# Shaping a nanobody against a Herbaspirillum phosphopantetheine-binding protein

A glutamate on a loop of this Herbaspirillum phosphopantetheine-binding protein sits among several side chains of our starting nanobody. Beside it runs a helix bearing a second glutamate and a strip of nonpolar residues.

Target: MEWINIINEVVPYTMGGARNGVKLTGEEESFYDVGLDSLDVAALSVYLCEVLAVPPSVERNGDLGNIADMIAFLDQHAVRRNLTVPQIRALLD

Starting nanobody: QVQLVETGGGLVQPGGSLRLSCTASGFTFSDEYTTWYRQAPGKQRELVAVIWRSSGIANYTDSVRGRFTISRDNTKNMVYLQMNSLKPEDTAVYYCNVVLNKSWGQGTQVTVSS

Numbering is sequential along each chain. The loop residue is the target's Glu59, and its helical neighbour is Glu50. Every structure and every shift in binding here is computed, and none is measured. Each variant is built on the running best and compared with it.

## K102I

The binder's Lys102, in CDR3, hydrogen-bonds to the backbone of the target's Ala90 and Asp93. Would K102I help or hurt the interaction?

It is predicted to hurt badly, and no reliable pose emerges. Isoleucine's side chain cannot donate hydrogen bonds, so it probably releases a tether to the target's C-terminus.

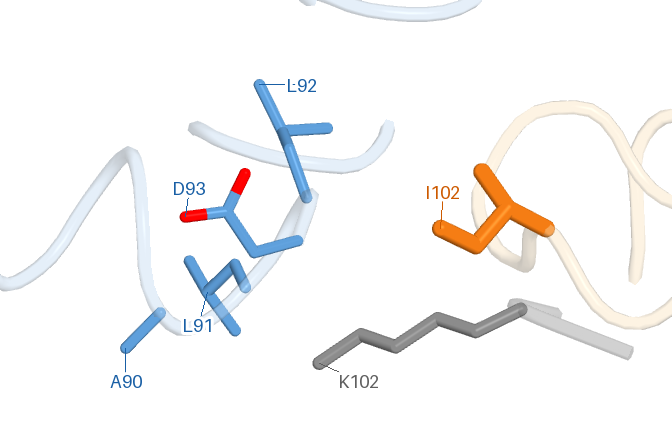
K102I overlaid on the earlier pose near Ala90 and Asp93, with the old side chain gray, the new one orange and target residues blue. Only one of the repeated predictions is pictured each time, with dashes for its possible hydrogen bonds; the text goes by what most predictions agree on, which may be fewer bonds.

## F29L/R53K

In CDR1, Phe29 makes no lasting contact. In CDR2, Arg53 forms salt bridges with the target's Glu50 and Glu59, bonds to Val54's backbone and touches Pro56. What does F29L/R53K do to affinity?

It raises predicted affinity, and becomes the running best. Lys53 keeps only Glu50 and Pro56, while Leu29 stays out of contact. Elsewhere, the binder's Leu100 reaches the target's Leu91, and its Arg65 lets go of Ser38. These contacts do not clearly explain the gain, and neither change can be credited alone.

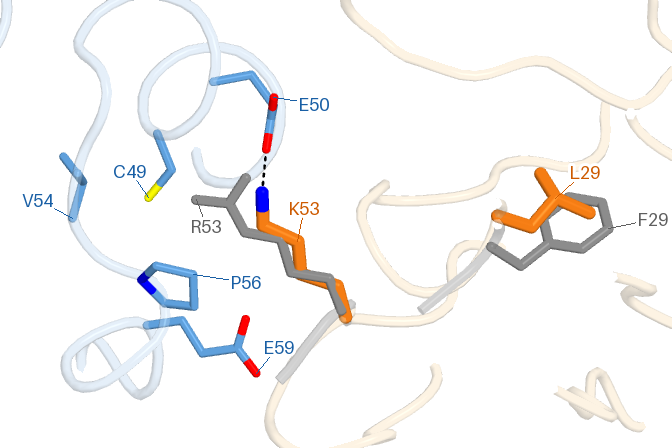
F29L/R53K, with the target's Glu50, Pro56 and Glu59.

## L100K

Leu100, in CDR3, rests against the target's Glu50 and Leu91. Is the L100K variant a stronger binder than the running best?

No, it is predicted to be weaker. Lysine still touches Glu50 but forms no salt bridge and loses Leu91. The spot seems to value leucine's nonpolar surface over a complementary charge.

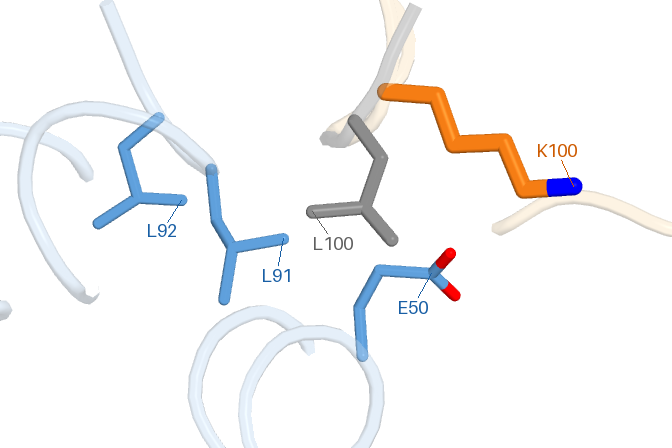
L100K, with the target's Glu50, Leu91 and Leu92.

## K53T/S54F

Lys53 pairs with the target's Glu50 and touches Pro56. Ser54 lies against Pro56 and Glu59, bonding to the latter through its own backbone. Would K53T/S54F make the binder better?

Probably not; it looks worse in the model. Short, neutral Thr53 holds no steady contact, and Phe54 retains only Pro56. Losing a link to either glutamate could account for the drop.

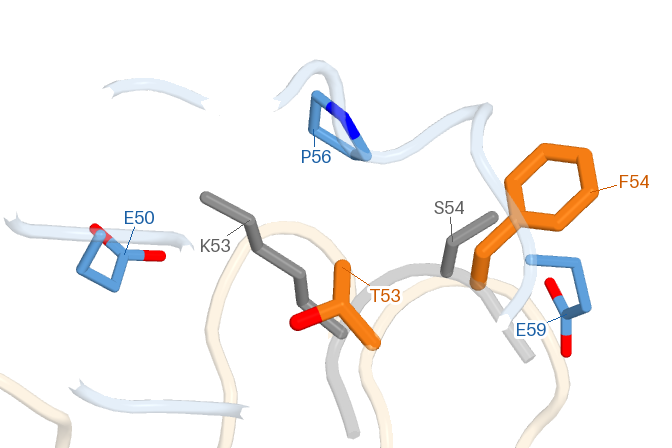
K53T/S54F, with the target's Glu50, Pro56 and Glu59.

## N59L/V99T

The binder's Asn59, in CDR2, touches the target's Ala42, while Val99, in CDR3, sits against Val46, Tyr47 and Glu50. Briefly: N59L/V99T and binding?

Predicted binding is severely impaired, with no dependable pose. Threonine brings a hydroxyl to a largely nonpolar patch, and leucine removes a polar amide. Either might be responsible.

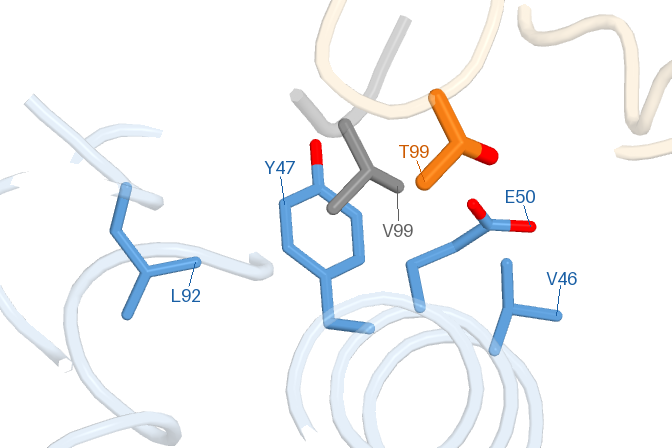
V99T, with the target's Val46, Tyr47 and Glu50.

## S55K/L100K

Ser55, in CDR2, bonds to the target's Glu59 through both backbone and side chain, and Leu100 touches Glu50 and Leu91. If we ordered S55K/L100K, should we expect better or worse binding?

Much worse, by prediction, and the pose is uncertain. L100K alone costs less, suggesting that lysine at 55 adds harm, perhaps because it cannot reproduce serine's short-range hydrogen bond.

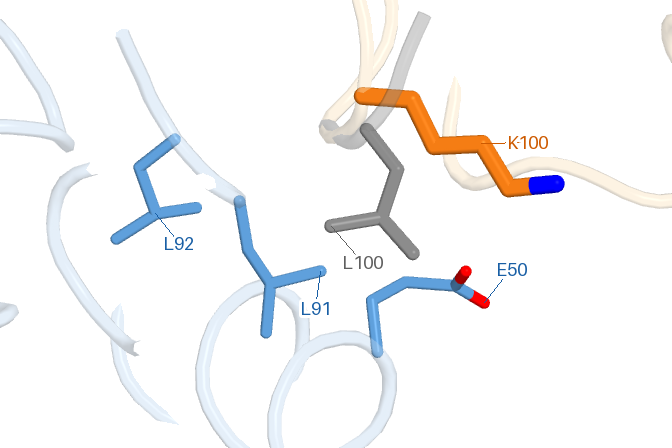
L100K overlaid on the earlier pose, with the target's Glu50, Leu91 and Leu92.

## W52L

Trp52, in CDR2, spreads across the target's Ala42, Ser45, Val46, Glu59 and Asn61. Would W52L help or hurt?

It is predicted to help, and becomes the running best. Leucine touches only Glu59 and Asn61, but the binder's Tyr33 now packs against Glu59, Val50 meets Leu39, and Lys53's backbone bonds to Glu59. Removing the bulky ring plausibly lets these neighbours settle closer.

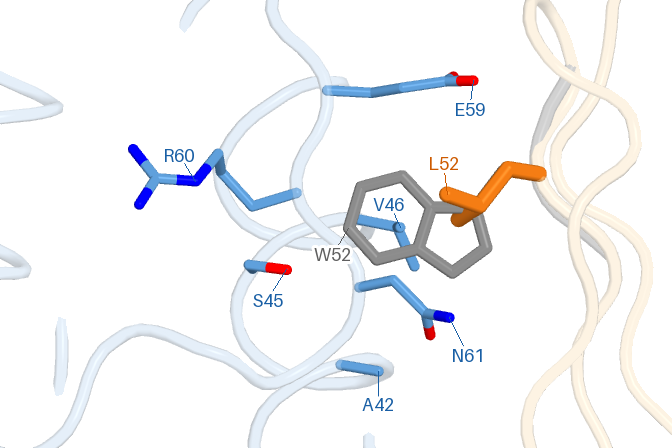
W52L, with the target's Ala42, Ser45, Val46, Glu59 and Asn61.

## S55T

Ser55 still offers its backbone and hydroxyl to the target's Glu59. What does S55T do to affinity?

It leaves predicted affinity about the same, so serine stays. Threonine preserves the hydrogen bonding and adds some packing against Glu59. The shared hydroxyl is probably what matters.

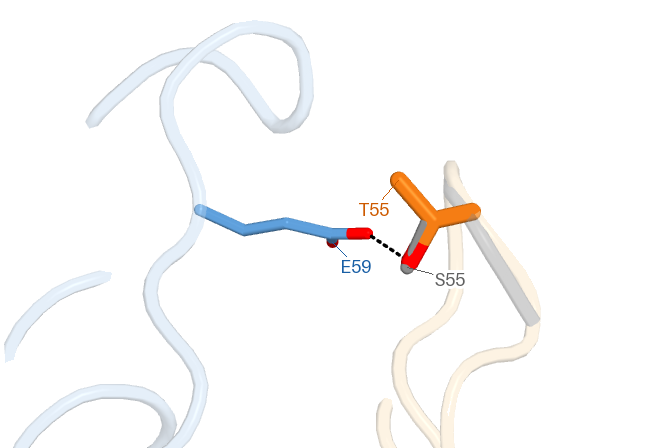
S55T, with the target's Glu59.

## Y33S/S54G

Tyr33, in CDR1, contacts the target's Val46, Glu50 and Glu59, hydrogen-bonding to the last. Ser54 touches Pro56 and Glu59. Is Y33S/S54G stronger than the running best?

No, it is computed to be far weaker. Ser33 reaches only Val46, Gly54 merely grazes Glu59, and Lys53 loses its backbone bond. Together, the smaller residues seem to dismantle much of the hold on Glu59.

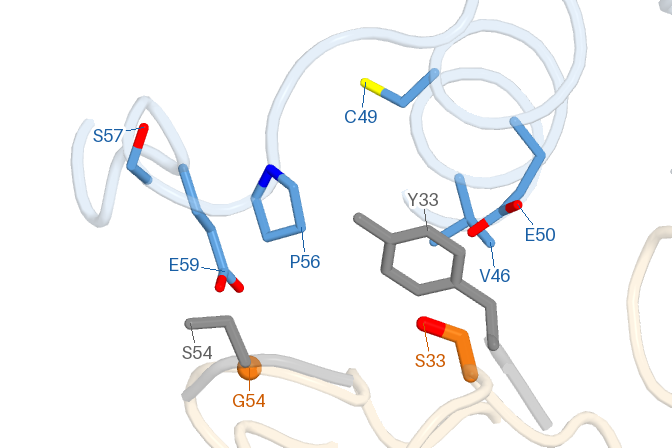
Y33S/S54G, with the target's Val46, Glu50, Pro56 and Glu59.

## L52V/L100I

Leu52 meets the target's Glu59 and Asn61, and Leu100 meets Glu50 and Leu91. Would L52V/L100I make the binder better?

Probably not; it looks far worse, and the model finds no convincing pose. Both replacements remain nonpolar but branch nearer the backbone, so shape may matter at one or both positions.

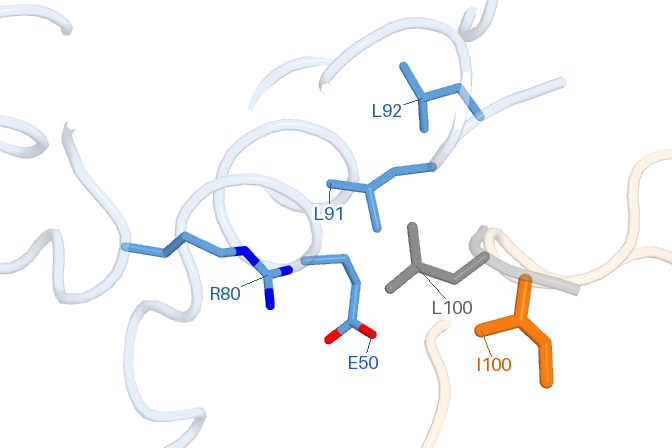
L100I overlaid on the earlier pose, with the target's Glu50, Leu91 and Leu92.

## Y33P/V99F

Tyr33 spans the target's Val46 and both glutamates, while Val99 rests on Tyr47 and Glu50. What of Y33P/V99F and binding?

It sharply impairs predicted binding, leaving no trustworthy pose. Proline removes the ring and hydroxyl and constrains the backbone, while phenylalanine may crowd the target's helix. We cannot separate their effects.

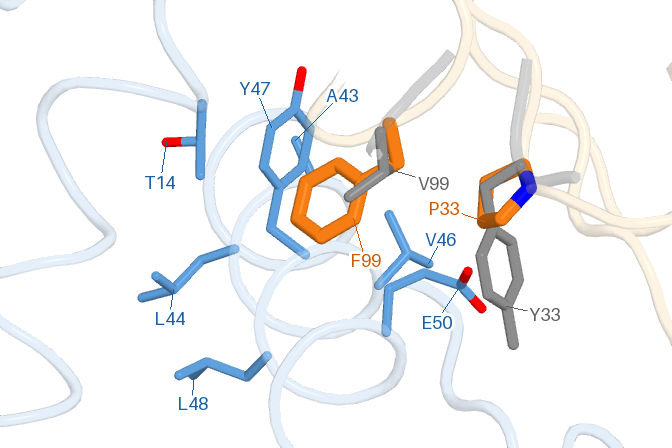
Y33P/V99F overlaid on the earlier pose, with the target's Val46, Tyr47 and Glu50.

## S54Y/G56A

Ser54 contacts the target's Pro56 and Glu59, and the binder's Gly56, also in CDR2, just brushes Glu59. Before ordering S54Y/G56A, we ask: does it bind better or worse?

Worse; predicted binding drops. Tyr54 keeps only Pro56, Ala56 has no stable contact, and the backbone bonds from positions 53 and 54 to Glu59 disappear. The large ring or the loss of glycine's flexibility may displace the loop.

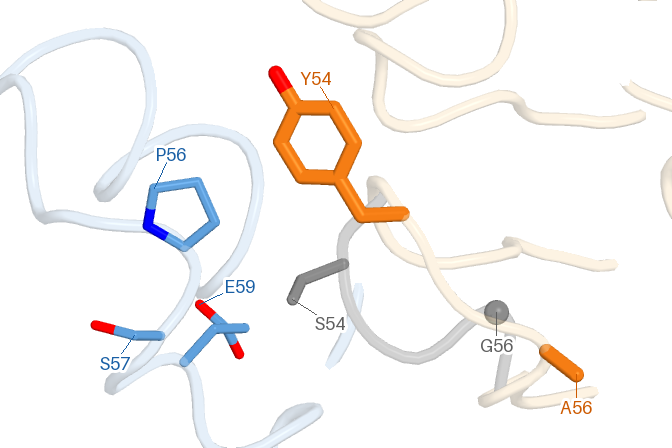
S54Y/G56A, with the target's Pro56, Ser57 and Glu59.

## Y33H/L52W

Tyr33 touches the target's Val46, Glu50 and Glu59, and Leu52 touches Glu59 and Asn61. Would Y33H/L52W help or hurt?

The model says it hurts. His33 bonds to both glutamates and Trp52 covers Ser45, Val46, Glu59 and Arg60, yet Lys53 and Ser55 each lose a bond to Glu59. This fits the idea that tryptophan crowds its neighbours, though histidine may contribute.

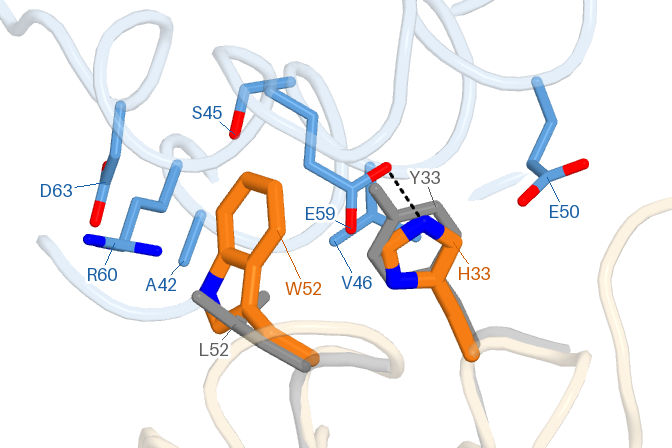
Y33H/L52W, with the target's Val46, Glu50, Glu59 and Arg60.

## A58V/N97V

Ala58, in CDR2, bonds through its backbone to the target's Asn61, while Asn97, in CDR3, only skims Tyr47. What does A58V/N97V do to affinity?

It greatly reduces predicted affinity, and no pose is well supported. Such sparse contacts do not explain the result, though a branched valine might disturb the binder's own structure.

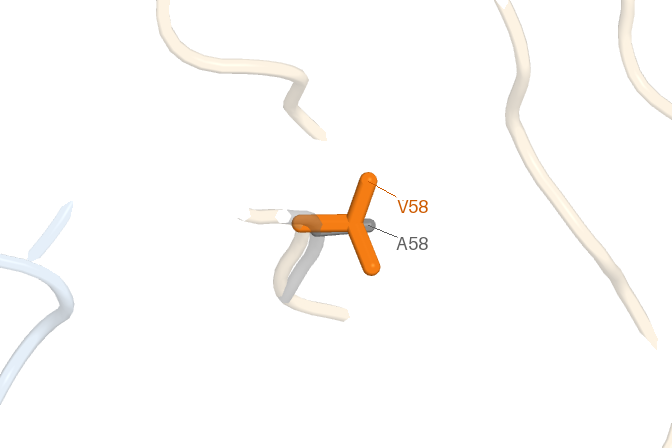
A58V overlaid on the earlier pose, with no target residue near enough to draw.

## S54H

Ser54 lies against the target's Pro56 and gives Glu59 a backbone hydrogen bond. Is S54H stronger than the running best?

No, it is predicted to be roughly equivalent, and the running best stands. Histidine keeps those contacts and adds Ser57. Unlike the phenylalanine and tyrosine variants, this one preserves the bond to Glu59, which may explain its tolerance.

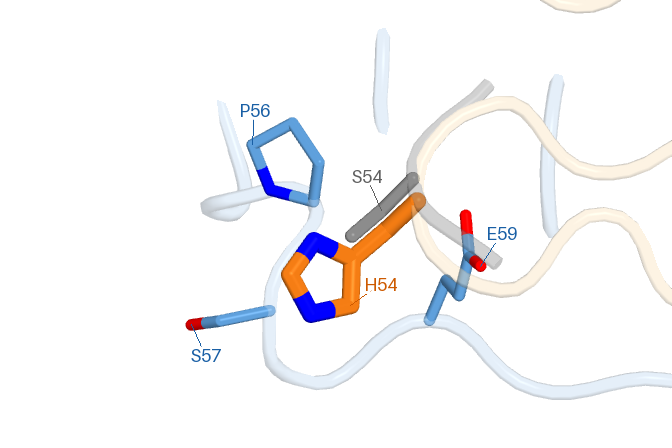
S54H, with the target's Pro56, Ser57 and Glu59.

## A58Q

Ala58 engages the target's Asn61 through its backbone. Would A58Q make the binder better?

Probably not; predicted binding looks unchanged, so alanine stays. Gln58 makes the same backbone bond, and its side chain apparently finds nothing on the target to use.

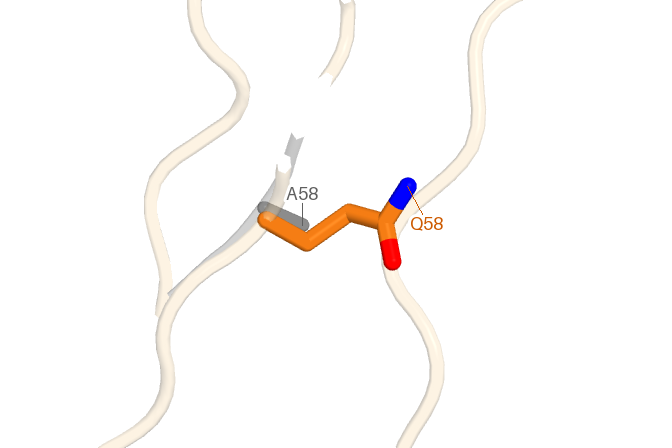
A58Q, with no target residue near enough to draw.

## S54H/I57G

Ser54 contacts the target's Pro56 and Glu59, while Ile57, in CDR2, scarcely reaches Asn61. In short: S54H/I57G and binding?

It improves predicted binding and becomes the running best. His54 again adds Ser57, and Gly57 remains marginal. The binder's Asn59 gains a bond to Asn61's backbone and Tyr37 meets Met15, although Lys53 loses its backbone bond to Glu59. Since S54H alone is neutral, the gain probably needs glycine, perhaps for flexibility, with or without histidine's help.

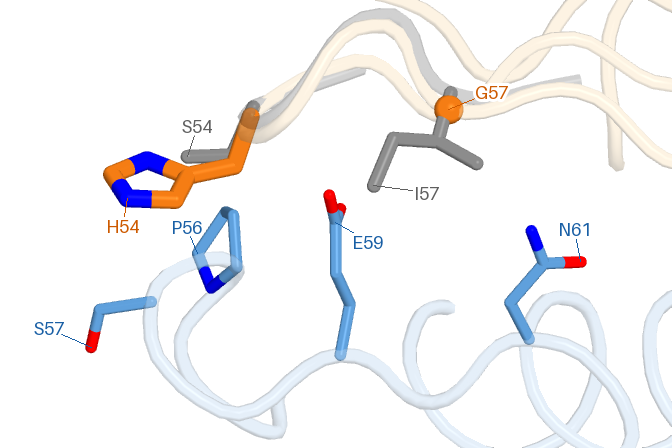
S54H/I57G, with the target's Pro56, Ser57, Glu59 and Asn61.

## S55T/A58Q

Ser55 bonds to the target's Glu59, and Ala58's backbone to Asn61. Suppose we order S55T/A58Q: is binding better or worse?

Neither; it is predicted to be about the same, and is not carried forward. Both positions keep their bonds, and the framework's Arg45 adds backbone bonds with the target's Gly17 and Ala18, without evident benefit. Changes that are neutral separately stay neutral together here.

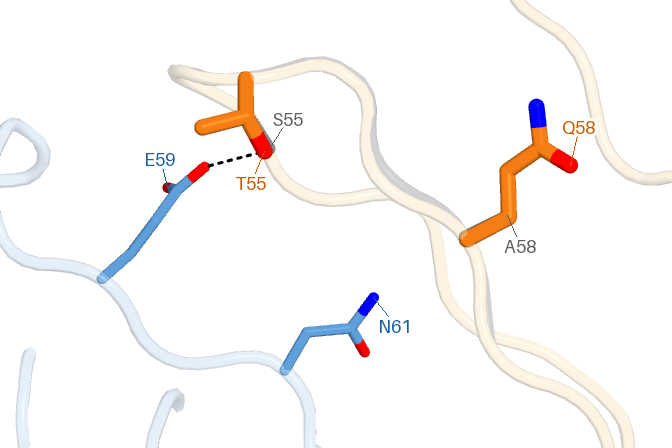
S55T/A58Q, with the target's Glu59 and Asn61.

## What the target asks of a binder

The best design carries F29L/W52L/R53K/S54H/I57G. It is predicted to bind far better than the start, with a confidently modelled interface.

Its sequence: QVQLVETGGGLVQPGGSLRLSCTASGFTLSDEYTTWYRQAPGKQRELVAVILKHSGGANYTDSVRGRFTISRDNTKNMVYLQMNSLKPEDTAVYYCNVVLNKSWGQGTQVTVSS

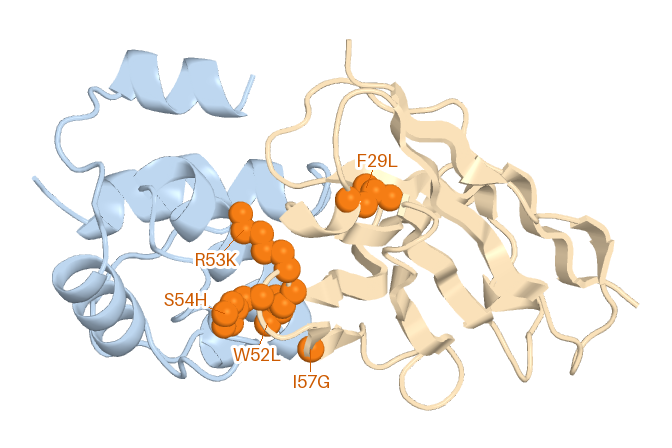
The final complex, with the target pale blue, the binder pale orange and side chains that differ from the start as orange spheres.

The predictions favor surrounding the target's Glu59 with hydrogen bonds: from Tyr33, from the backbone at binder positions 54 and 55, and from a small hydroxyl side chain at 55. They prefer leucine to tryptophan at 52, and favor lysine at 53 facing Glu50, serine or histidine at 54, and glycine at 57 alongside His54. The binder's Asn59 supplies polar links to the target's Ser38 and Asn61.

In CDR3, they favor compact, nonpolar Val99 and Leu100 against the helix bearing Tyr47 and Glu50, with Lys102 bonding to the target's C-terminal backbone.

They argue against isoleucine at 102 and lysine at 100, despite the nearby glutamate. On the weaker evidence of paired changes, they also discourage shrinking Tyr33, placing phenylalanine or tyrosine at 54, and putting lysine at 55. Extra contacts alone do not raise predicted affinity, and the favored designs all keep the main hold on Glu59.